# Nanobody design against a 3-keto-disaccharide hydrolase domain-containing protein

The target is a 3-keto-disaccharide hydrolase domain-containing protein from Acidobacteriota.

Target sequence: MYKIAIALLLTLPFGFAADEAGFTPLFDGKTLNGWKLVGGHGPGYVVQEGKIVCPADGGGNLFTEKEFGNFAFRFEFKLTPGANNGIGIRAPYEGDAAYQGMEIQILDDGDKVYQGKIRPEQYHGSVYDVIPARTGYRKPVGEWNEEEIVADGRRIKVTLNGVIILDADLSIVKEPQVLAHHPGLARTAGHIGFLGHGSLVEFRNIRVKPLP

Starting nanobody, numbered sequentially: QVQLVESGGGLVQAGGSLRLSCAASGSTFSSLAMGWYRQAPGKQRELVAAISDFGETNYADSVKGRFTISRGNAKNTVYLQMNSLSVEDTAVYYCAAGYVKRPEYLRKPGYVDYWGQGTQVTVSS

Backbone model:
């Protein structure tokens, strides 16, 4: 009852959710042209059937070669049981993007392996270790999810399957020790990337709209 | 500032077990990935085990199945249970910590933000 009512209240306007104006593909469906693999191992990331795939025995960080300031970033993802990845935003190539930039969590957070073991800001859609997202809006494992991440100045907004699960002003983060350990919160530009974590995760329909 | 203090080192016979502890001071333990390095005489320091703030683990191939890293967040402590020890495990063991989400990043010393002073483990044949 409450989830249905909350979902209806948080649903993006139809024009917003369906509007692709200004979005440019970041993935051509065939190659990783325009992407740089940092810290790769095994097969790294591979392209299969119009998808970017992080194999369980591969991974690393697959970043855009282009840097972005303000943006809207749209993609689809499919998880395997307990799968973990993440979207680096405003990230440098070097260091852990969760700290040196930001990471929007990609996680099968309903898996038994995580029950009682992780903090709210580690759940799917969170600004990792900083700002928790609302939970309960992922599709089941093996099904495709649709997600949008907006980084617009100090605003970070995450929409999952048509539901806004995070909409926060980074200026609300005032704890000195959090700011000291998350220098990436102060960045205004950087790369967008997939952050591998030893799980099979598939991505498709990856596109970006720069914002002024 | 975080300080790391190791304990539990000592002399043990081959085939035996030992449990190392690393107590961390400071308020940021819950955000730190933690790990154990070792340095044998004449060798380079190497990561043997790491555990993220998330509880994910990474092990060197040489210790898989024999060593188990765990963390007790309530006590700000990381542990290394070492079983089936051999003379090749003789080394100074160092606690290491860093702000990384992926525990294997601690394999690069430049990603380690804090080091302990080390504890000697000696395995006699």
């Amino acid at each position: 009852m409450y989830k249905i009512a909350i979902a209806l209240l948080l649903t993006l306007p139809f024009g917003f959710a369906a509007d692709e104006a200004g979005f440019t593909p970041l993935f051509d469906g065939k190659t990783l042209n325009g992407w740089k693999l940092v810290g790769g191992h095994g097969p790294g990331y591979v392209v299969q059937e119009g998808k970017i795939v992080c194999p369980a025995d591969g991974g690393g960080n697959l970043f855009t070669e282009k840097e972005f300031g303000n943006f809207a970033f749209r993609f689809e993802f499919k998880l395997t049981p307990g799968a973990n990845n993440g979207i680096g935003i405003r990230a440098p190539y070097e260091g852990d993007a969760a700290y040196q930039g930001m990471e929007i969590q990609i996680l099968d957070d309903g898996d038994k392996v995580y029950q009682g073991k992780i903090r709210p800001e580690q759940y799917h859609g969170s600004v990792y270790d900083v700002i928790p997202a609302r939970t309960g809006y992922r599709k089941p494992v093996g099904e495709w999810n649709e997600e949008e991440i907006v980084a617009d100045g100090r605003r970070i907004k995450v929409t999952l399957n048509g539901v806004i699960i995070l909409d926060a002003d980074l200026s609300i983060v005032k704890e000195p020790q959090v700011l000291a350990h998350h220098p990436g919160l102060a960045r205004t530009a950087g790369h967008i990337g997939f952050l591998g974590h030893g799980s099979l995760v598939e991505f498709r329909n990856i596109r970006v709209k720069p914002l002024p | 500032q975080v300080q790391l203090v190791e304990s539990g080192g000592g002399l043990v016979q081959a085939g035996g077990s030992l449990r190392l502890s690393c107590a961390a001071s400071g308020s940021t333990f819950s955000s730190l990935a933690m790990g154990w390095y070792r340095q044998a005489p004449g060798k380079q320091r190497e990561l043997v085990a790491a555990i993220s703030d998330f509880g994910e683990t990474n092990y060197a191939d040489s210790v898989k199945g024999r060593f188990t890293i765990s963390r007790g967040n309530a006590k700000n402590t990381v542990y290394l249970q070492m079983n089936s020890l051999s003379v090749e495990d003789t080394a100074v063991y160092y606690c290491a910590a860093g702000y990384v989400k992926r525990p294997e990043y601690l394999r690069k010393p430049g990603y380690v933000d804090y080091w302990g002073q080390g504890t000697q483990v000696t395995v006699s044949s």

All structures and binding effects described here are predictions, not measurements.

## Trial 1

Three CDR3 swaps change tyrosine 99 to serine, lysine 101 to tryptophan and tyrosine 105 to arginine. Originally, the first rests against target Tyr99 and His181, the second salt-bridges target Glu103, and the third hydrogen-bonds to target Asn61.

Together they are predicted to impair binding severely, leaving the starting design as the incumbent. No reliable pose emerges. Replacing a paired charge with a bulky ring may contribute.

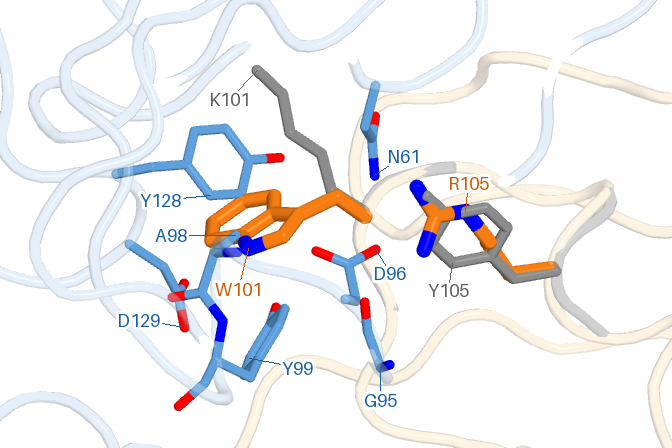
Lysine 101 to tryptophan and tyrosine 105 to arginine, overlaid on the earlier pose, with old side chains gray, new ones orange and target residues, including Asn61, Asp96 and Tyr128, blue. In every panel, a dashed line is a polar contact in that particular model; the text goes by what most predictions agree on, which may be fewer bonds.

## Trial 2

In CDR1, threonine 28 to aspartate accompanies serine 31 to arginine. The threonine lies against target Gln177, and the serine hydrogen-bonds to target Asp129.

The pair is predicted to improve binding and enters the incumbent. Asp28 only grazes target His181, while Arg31 forms salt bridges with target Glu121 and Asp129. These may outweigh repulsion from nearby target Arg119, although this trial cannot separate the swaps.

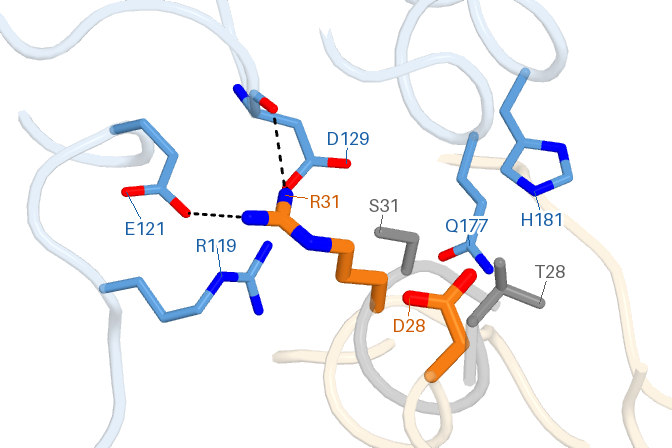
Serine 31 to arginine and threonine 28 to aspartate, with target Glu121, Asp129 and His181.

## Trial 3

The swaps are aspartate 28 to asparagine, phenylalanine 54 to arginine and tyrosine 99 to threonine. Binder Asp28 and Tyr99 reach target His181, while Phe54 in CDR2 nestles against target Tyr114, Ile118 and Tyr128.

This combination is predicted to impair binding sharply. Arg54 keeps target Ile118 but loses both tyrosines, and Thr99 lacks the hydrogen bond to target His181. A charge probably suits the hydrophobic patch poorly.

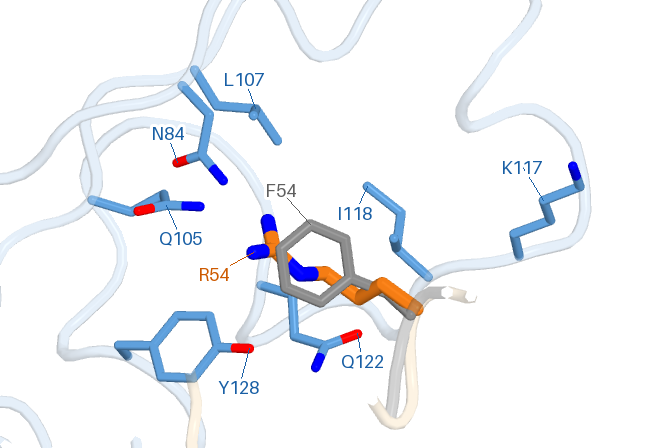
Phenylalanine 54 to arginine, with target Ile118, Gln122 and Tyr128.

## Trial 4

The lone swap is tyrosine 99 to asparagine, replacing a ring that contacts target Tyr99 and His181.

It is predicted to impair binding. Asn99 still hydrogen-bonds to target His181 but no longer reaches target Tyr99, suggesting that a polar contact cannot replace aromatic packing.

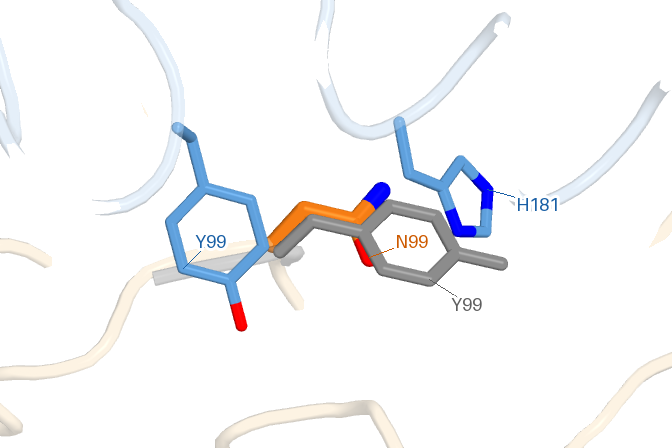
Tyrosine 99 to asparagine, with target Tyr99 and His181.

## Trial 5

In CDR2, aspartate 53 to asparagine neutralizes a residue that salt-bridges target Arg119 but also sits near target Asp129.

Predicted binding is essentially unchanged, and the incumbent stays. Asn53 retains hydrogen bonds to target Gln122 and Tyr128. The lost attraction and relieved repulsion may cancel.

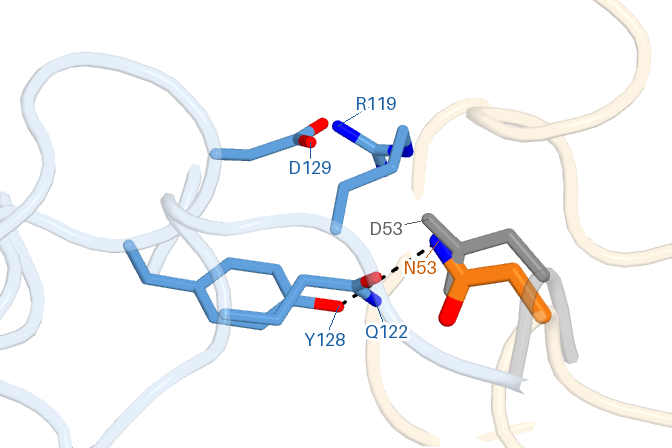
Aspartate 53 to asparagine, with target Arg119, Gln122, Tyr128 and Asp129.

## Trial 6

Lysine 101 to valine replaces a side chain that pairs with target Glu103, hydrogen-bonds to target Gln105 and lies along target Tyr128 and His197.

By itself, this swap is predicted to impair binding severely, and the nanobody cannot be placed with confidence. Short, neutral valine presumably lacks both the reach and the charge this site needs.

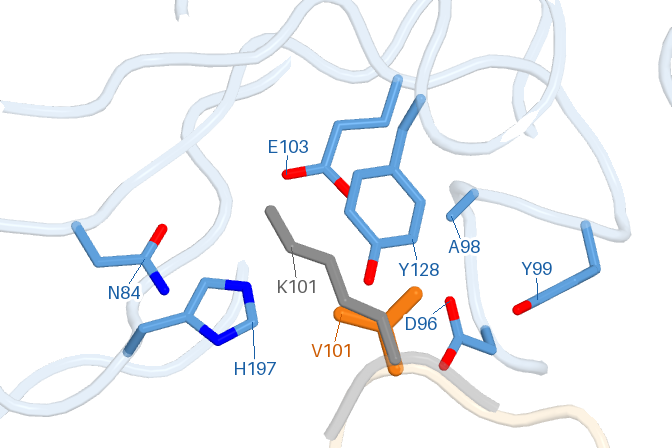
Lysine 101 to valine, with target Glu103, Tyr128 and His197.

## Trial 7

Serine 52 to glycine alters a CDR2 residue with no persistent target contact.

The swap is predicted to improve binding and is carried forward. Gly52 makes no lasting contact either, but binder Lys101 gains hydrogen bonds to target Asn84 and the Asn85 backbone, and binder Arg102 gains a salt bridge to target Glu103. Glycine may let the loops settle more favorably.

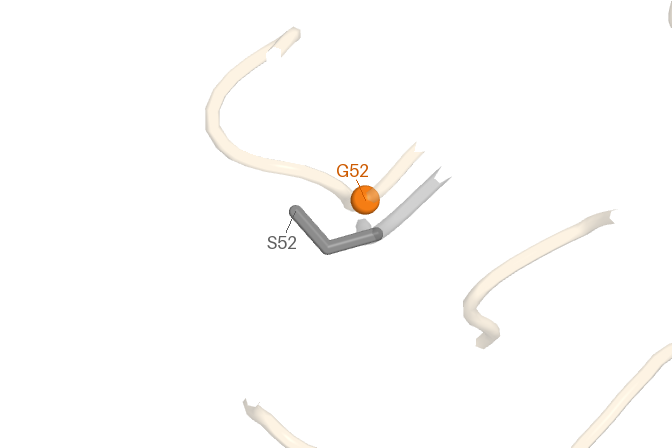
Serine 52 to glycine, with no target residue near enough to draw.

## Trial 8

This trial combines aspartate 53 to asparagine, glutamate 56 to tyrosine and valine 100 to proline. In CDR2, Asp53 pairs with target Arg119 and Glu56 hydrogen-bonds to target His197. In CDR3, Val100 leans on target Asp96.

The set is predicted to impair binding greatly and yields no dependable pose. Since Asn53 is tolerated in trial 5, tyrosine's bulk or proline's backbone constraint is the likelier cause.

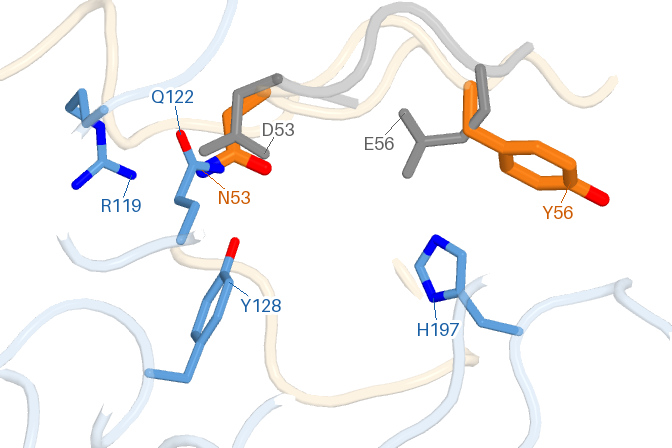
Aspartate 53 to asparagine and glutamate 56 to tyrosine, overlaid on the earlier pose, with target Arg119 and His197.

## Trial 9

CDR3 receives tyrosine 99 to arginine, tyrosine 105 to tryptophan and tyrosine 114 to methionine. The first two tyrosines hydrogen-bond to target His181 and Asn61 respectively, and the third merely brushes target His181.

These swaps are predicted to impair binding heavily. Arg99 keeps its predecessor's contacts, Met114 has no stable partner, and Trp105 loses the bond to target Asn61. That loss may matter, but the contacts hardly explain so large an effect.

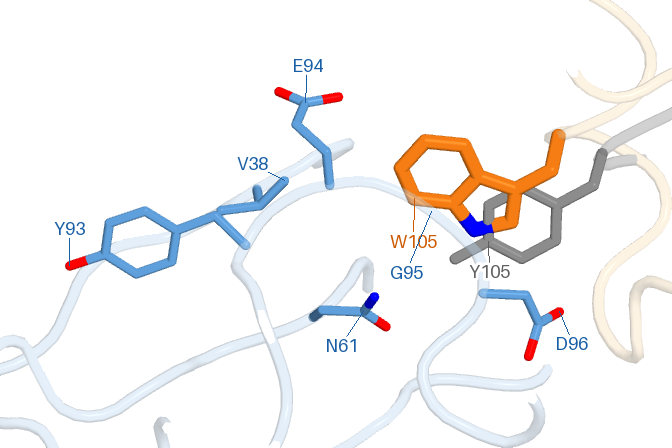
Tyrosine 105 to tryptophan, with target Asn61, Gly95 and Asp96.

## Trial 10

Serine 30 to aspartate comes with phenylalanine 54 to serine. Ser30 in CDR1 skims target Arg119, while Phe54 covers the patch around target Leu107, Tyr114, Ile118 and Tyr128.

Jointly they are predicted to impair binding. Asp30 gains a backbone hydrogen bond to target Arg119, but Ser54 makes only glancing contacts. Lost hydrophobic packing is the likely cost.

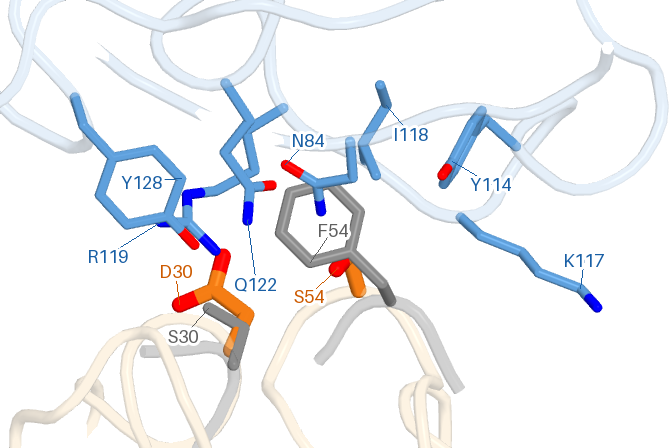
Phenylalanine 54 to serine and serine 30 to aspartate, with target Tyr114, Ile118 and Arg119.

## Trial 11

Arginine 31 to serine restores the starting residue, removing a salt bridge to target Asp129.

Binding is predicted to stay about level, so the incumbent keeps Arg31. Ser31 touches the target only lightly, and binder Lys75 gains a hydrogen bond to the backbone of target Lys117. Arginine appears dispensable here, perhaps because repulsion from target Arg119 offsets its attraction.

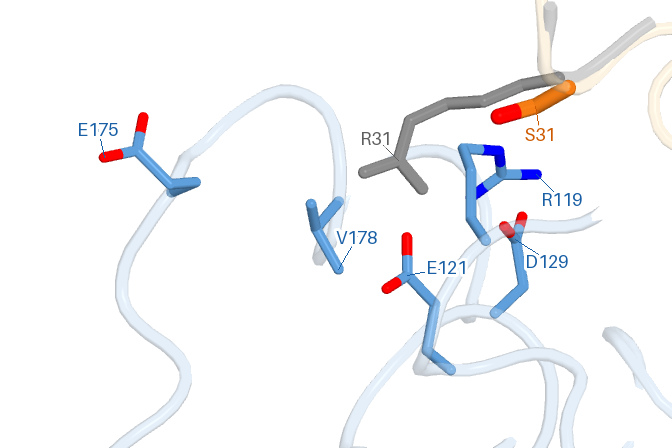
Arginine 31 to serine, with target Arg119, Glu121 and Asp129.

## Trial 12

The swaps are phenylalanine 54 to methionine, glutamate 56 to aspartate and glycine 110 to glutamate. Phe54 occupies the hydrophobic patch, Glu56 hydrogen-bonds to target His197, and Gly110 in CDR3 has no regular partner.

The trio is predicted to improve binding, giving a new incumbent. Met54 keeps the hydrophobic contacts, Asp56 adds packing against target His197 to the hydrogen bond, and Glu110 makes no lasting contact. A closer CDR2 fit is plausible, though no single swap can be credited.

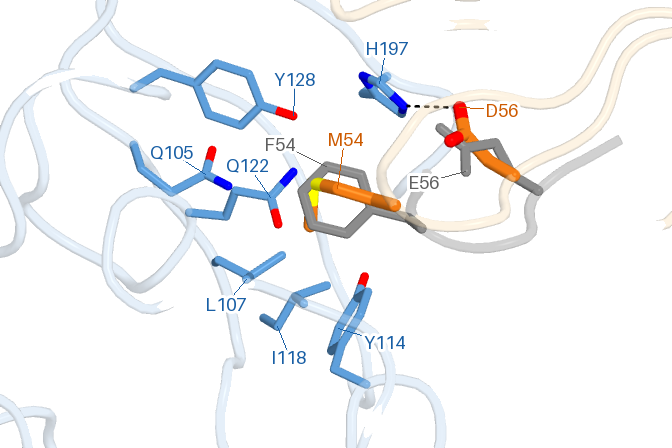
Phenylalanine 54 to methionine and glutamate 56 to aspartate, with target Leu107, Tyr128 and His197.

## Trial 13

Aspartate 28 to serine joins two CDR3 swaps, glutamate 104 to tyrosine and proline 109 to valine. Asp28 brushes target Gln177 and His181, while the others have no consistent contact.

The changes are predicted to impair binding severely, with no trustworthy pose. The old contacts do not explain this, but losing proline might disturb CDR3's shape.

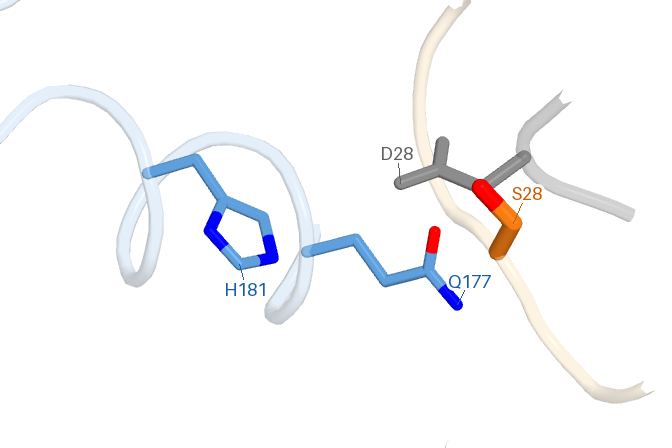
Aspartate 28 to serine, overlaid on the earlier pose, with target Gln177 and His181.

## Trial 14

Aspartate 53 to asparagine, aspartate 56 to glutamate and tyrosine 99 to proline replace partners of target Arg119, His197 and His181 respectively.

In combination they are predicted to impair binding. Asn53 loses its salt bridge, Glu56 keeps only the hydrogen bond, and Pro99 keeps only packing. Binder Arg102 also loses its bridge to target Glu103, possibly because proline shifts CDR3.

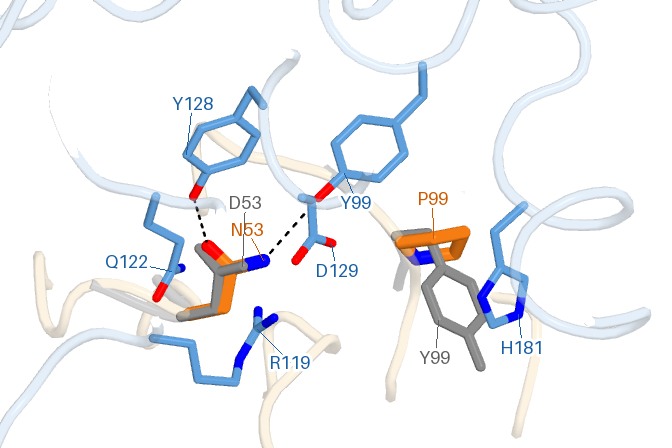
Aspartate 53 to asparagine and tyrosine 99 to proline, with target Tyr99, Arg119 and His181.

## Trial 15

Tyrosine 99 to threonine and tyrosine 111 to lysine remove two CDR3 rings, whose residues hydrogen-bond to target His181 and the target Gly95 backbone respectively.

Removing both is predicted to impair binding greatly. The two bonds disappear, binder Lys101 loses its bonds to target Asn84 and Asn85, and binder Arg102 loses its bridge to target Glu103. The rings may help position the whole loop.

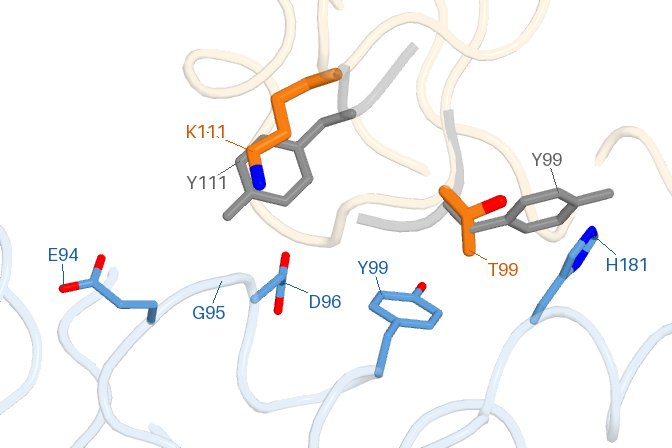
Tyrosine 99 to threonine and tyrosine 111 to lysine, with target Gly95, Tyr99 and His181.

## Trial 16

This trial makes aspartate 53 to glutamine, methionine 54 to tyrosine and arginine 102 to tyrosine swaps. Asp53 pairs with target Arg119, Met54 sits on the hydrophobic patch, and Arg102 in CDR3 bridges target Asp96 and Glu103.

The set is predicted to impair binding. Tyr54 still covers the patch and all three new residues form hydrogen bonds, but those salt bridges vanish. Neutral contacts probably compensate poorly beside the target's acidic residues.

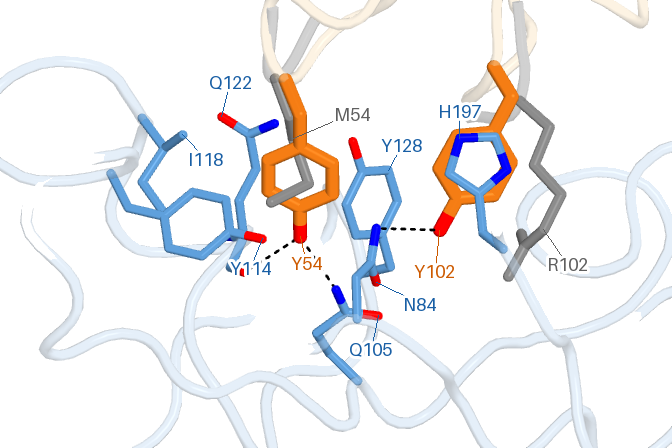
Methionine 54 to tyrosine and arginine 102 to tyrosine, with target Asn84, Gln105 and His197.

## Trial 17

Methionine 54 to phenylalanine and aspartate 56 to glutamate restore the starting residues facing the hydrophobic patch and target His197. Valine 100 to methionine changes a neighbor of target Asp96.

Together they are predicted to impair binding sharply. All three positions keep their contacts, although binder Tyr99 loses its hydrogen bond to target His181. Met100 may displace CDR3, but the contacts leave the size of the effect unexplained.

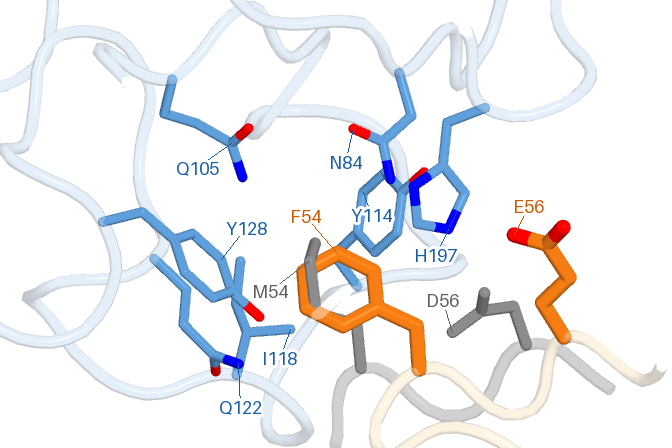
Methionine 54 to phenylalanine and aspartate 56 to glutamate, with target Ile118, Tyr128 and His197.

## What the target wants from a binder

The best design comes from trial 12 and is predicted to bind far better than the start. It carries Asp28, Arg31, Gly52, Met54, Asp56 and Glu110.

Final sequence: QVQLVESGGGLVQAGGSLRLSCAASGSDFSRLAMGWYRQAPGKQRELVAAIGDMGDTNYADSVKGRFTISRGNAKNTVYLQMNSLSVEDTAVYYCAAGYVKRPEYLRKPEYVDYWGQGTQVTVSS

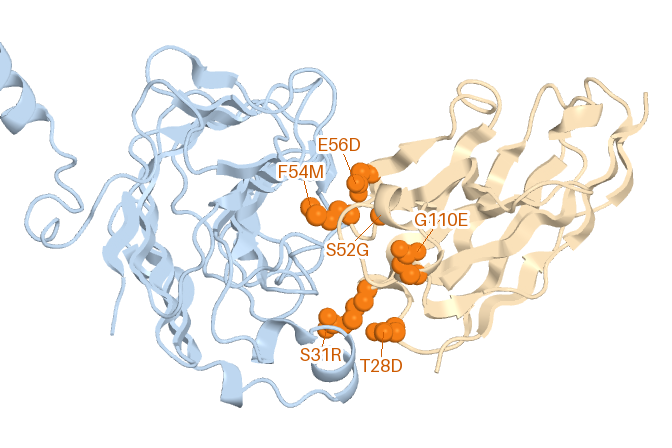
The final complex, with the target pale blue, the binder pale orange and side chains that differ from the start as orange spheres.

The predictions favor long, positive CDR3 side chains facing target Glu103 and Asp96. Binder Lys101 has the clearest support, while Arg102 is tested only alongside other swaps. Around them, tyrosine is favored at binder position 99, against target Tyr99 and His181, and more tentatively at 105 and 111, beside target Gly95.

In CDR2, the predictions favor glycine at 52 and a sizeable hydrophobic residue at 54, facing target Leu107, Tyr114, Ile118 and Tyr128. Aspartate at binder position 56 appears to suit target His197. Charge seems optional at binder positions 31 and 53.

The predictions argue against replacing binder Lys101 or Tyr99 and, on evidence from combined swaps, against a charged or small polar residue at 54 or changes to Val100. Residues with little target contact also deserve care, since swaps there can shift predicted binding in either direction.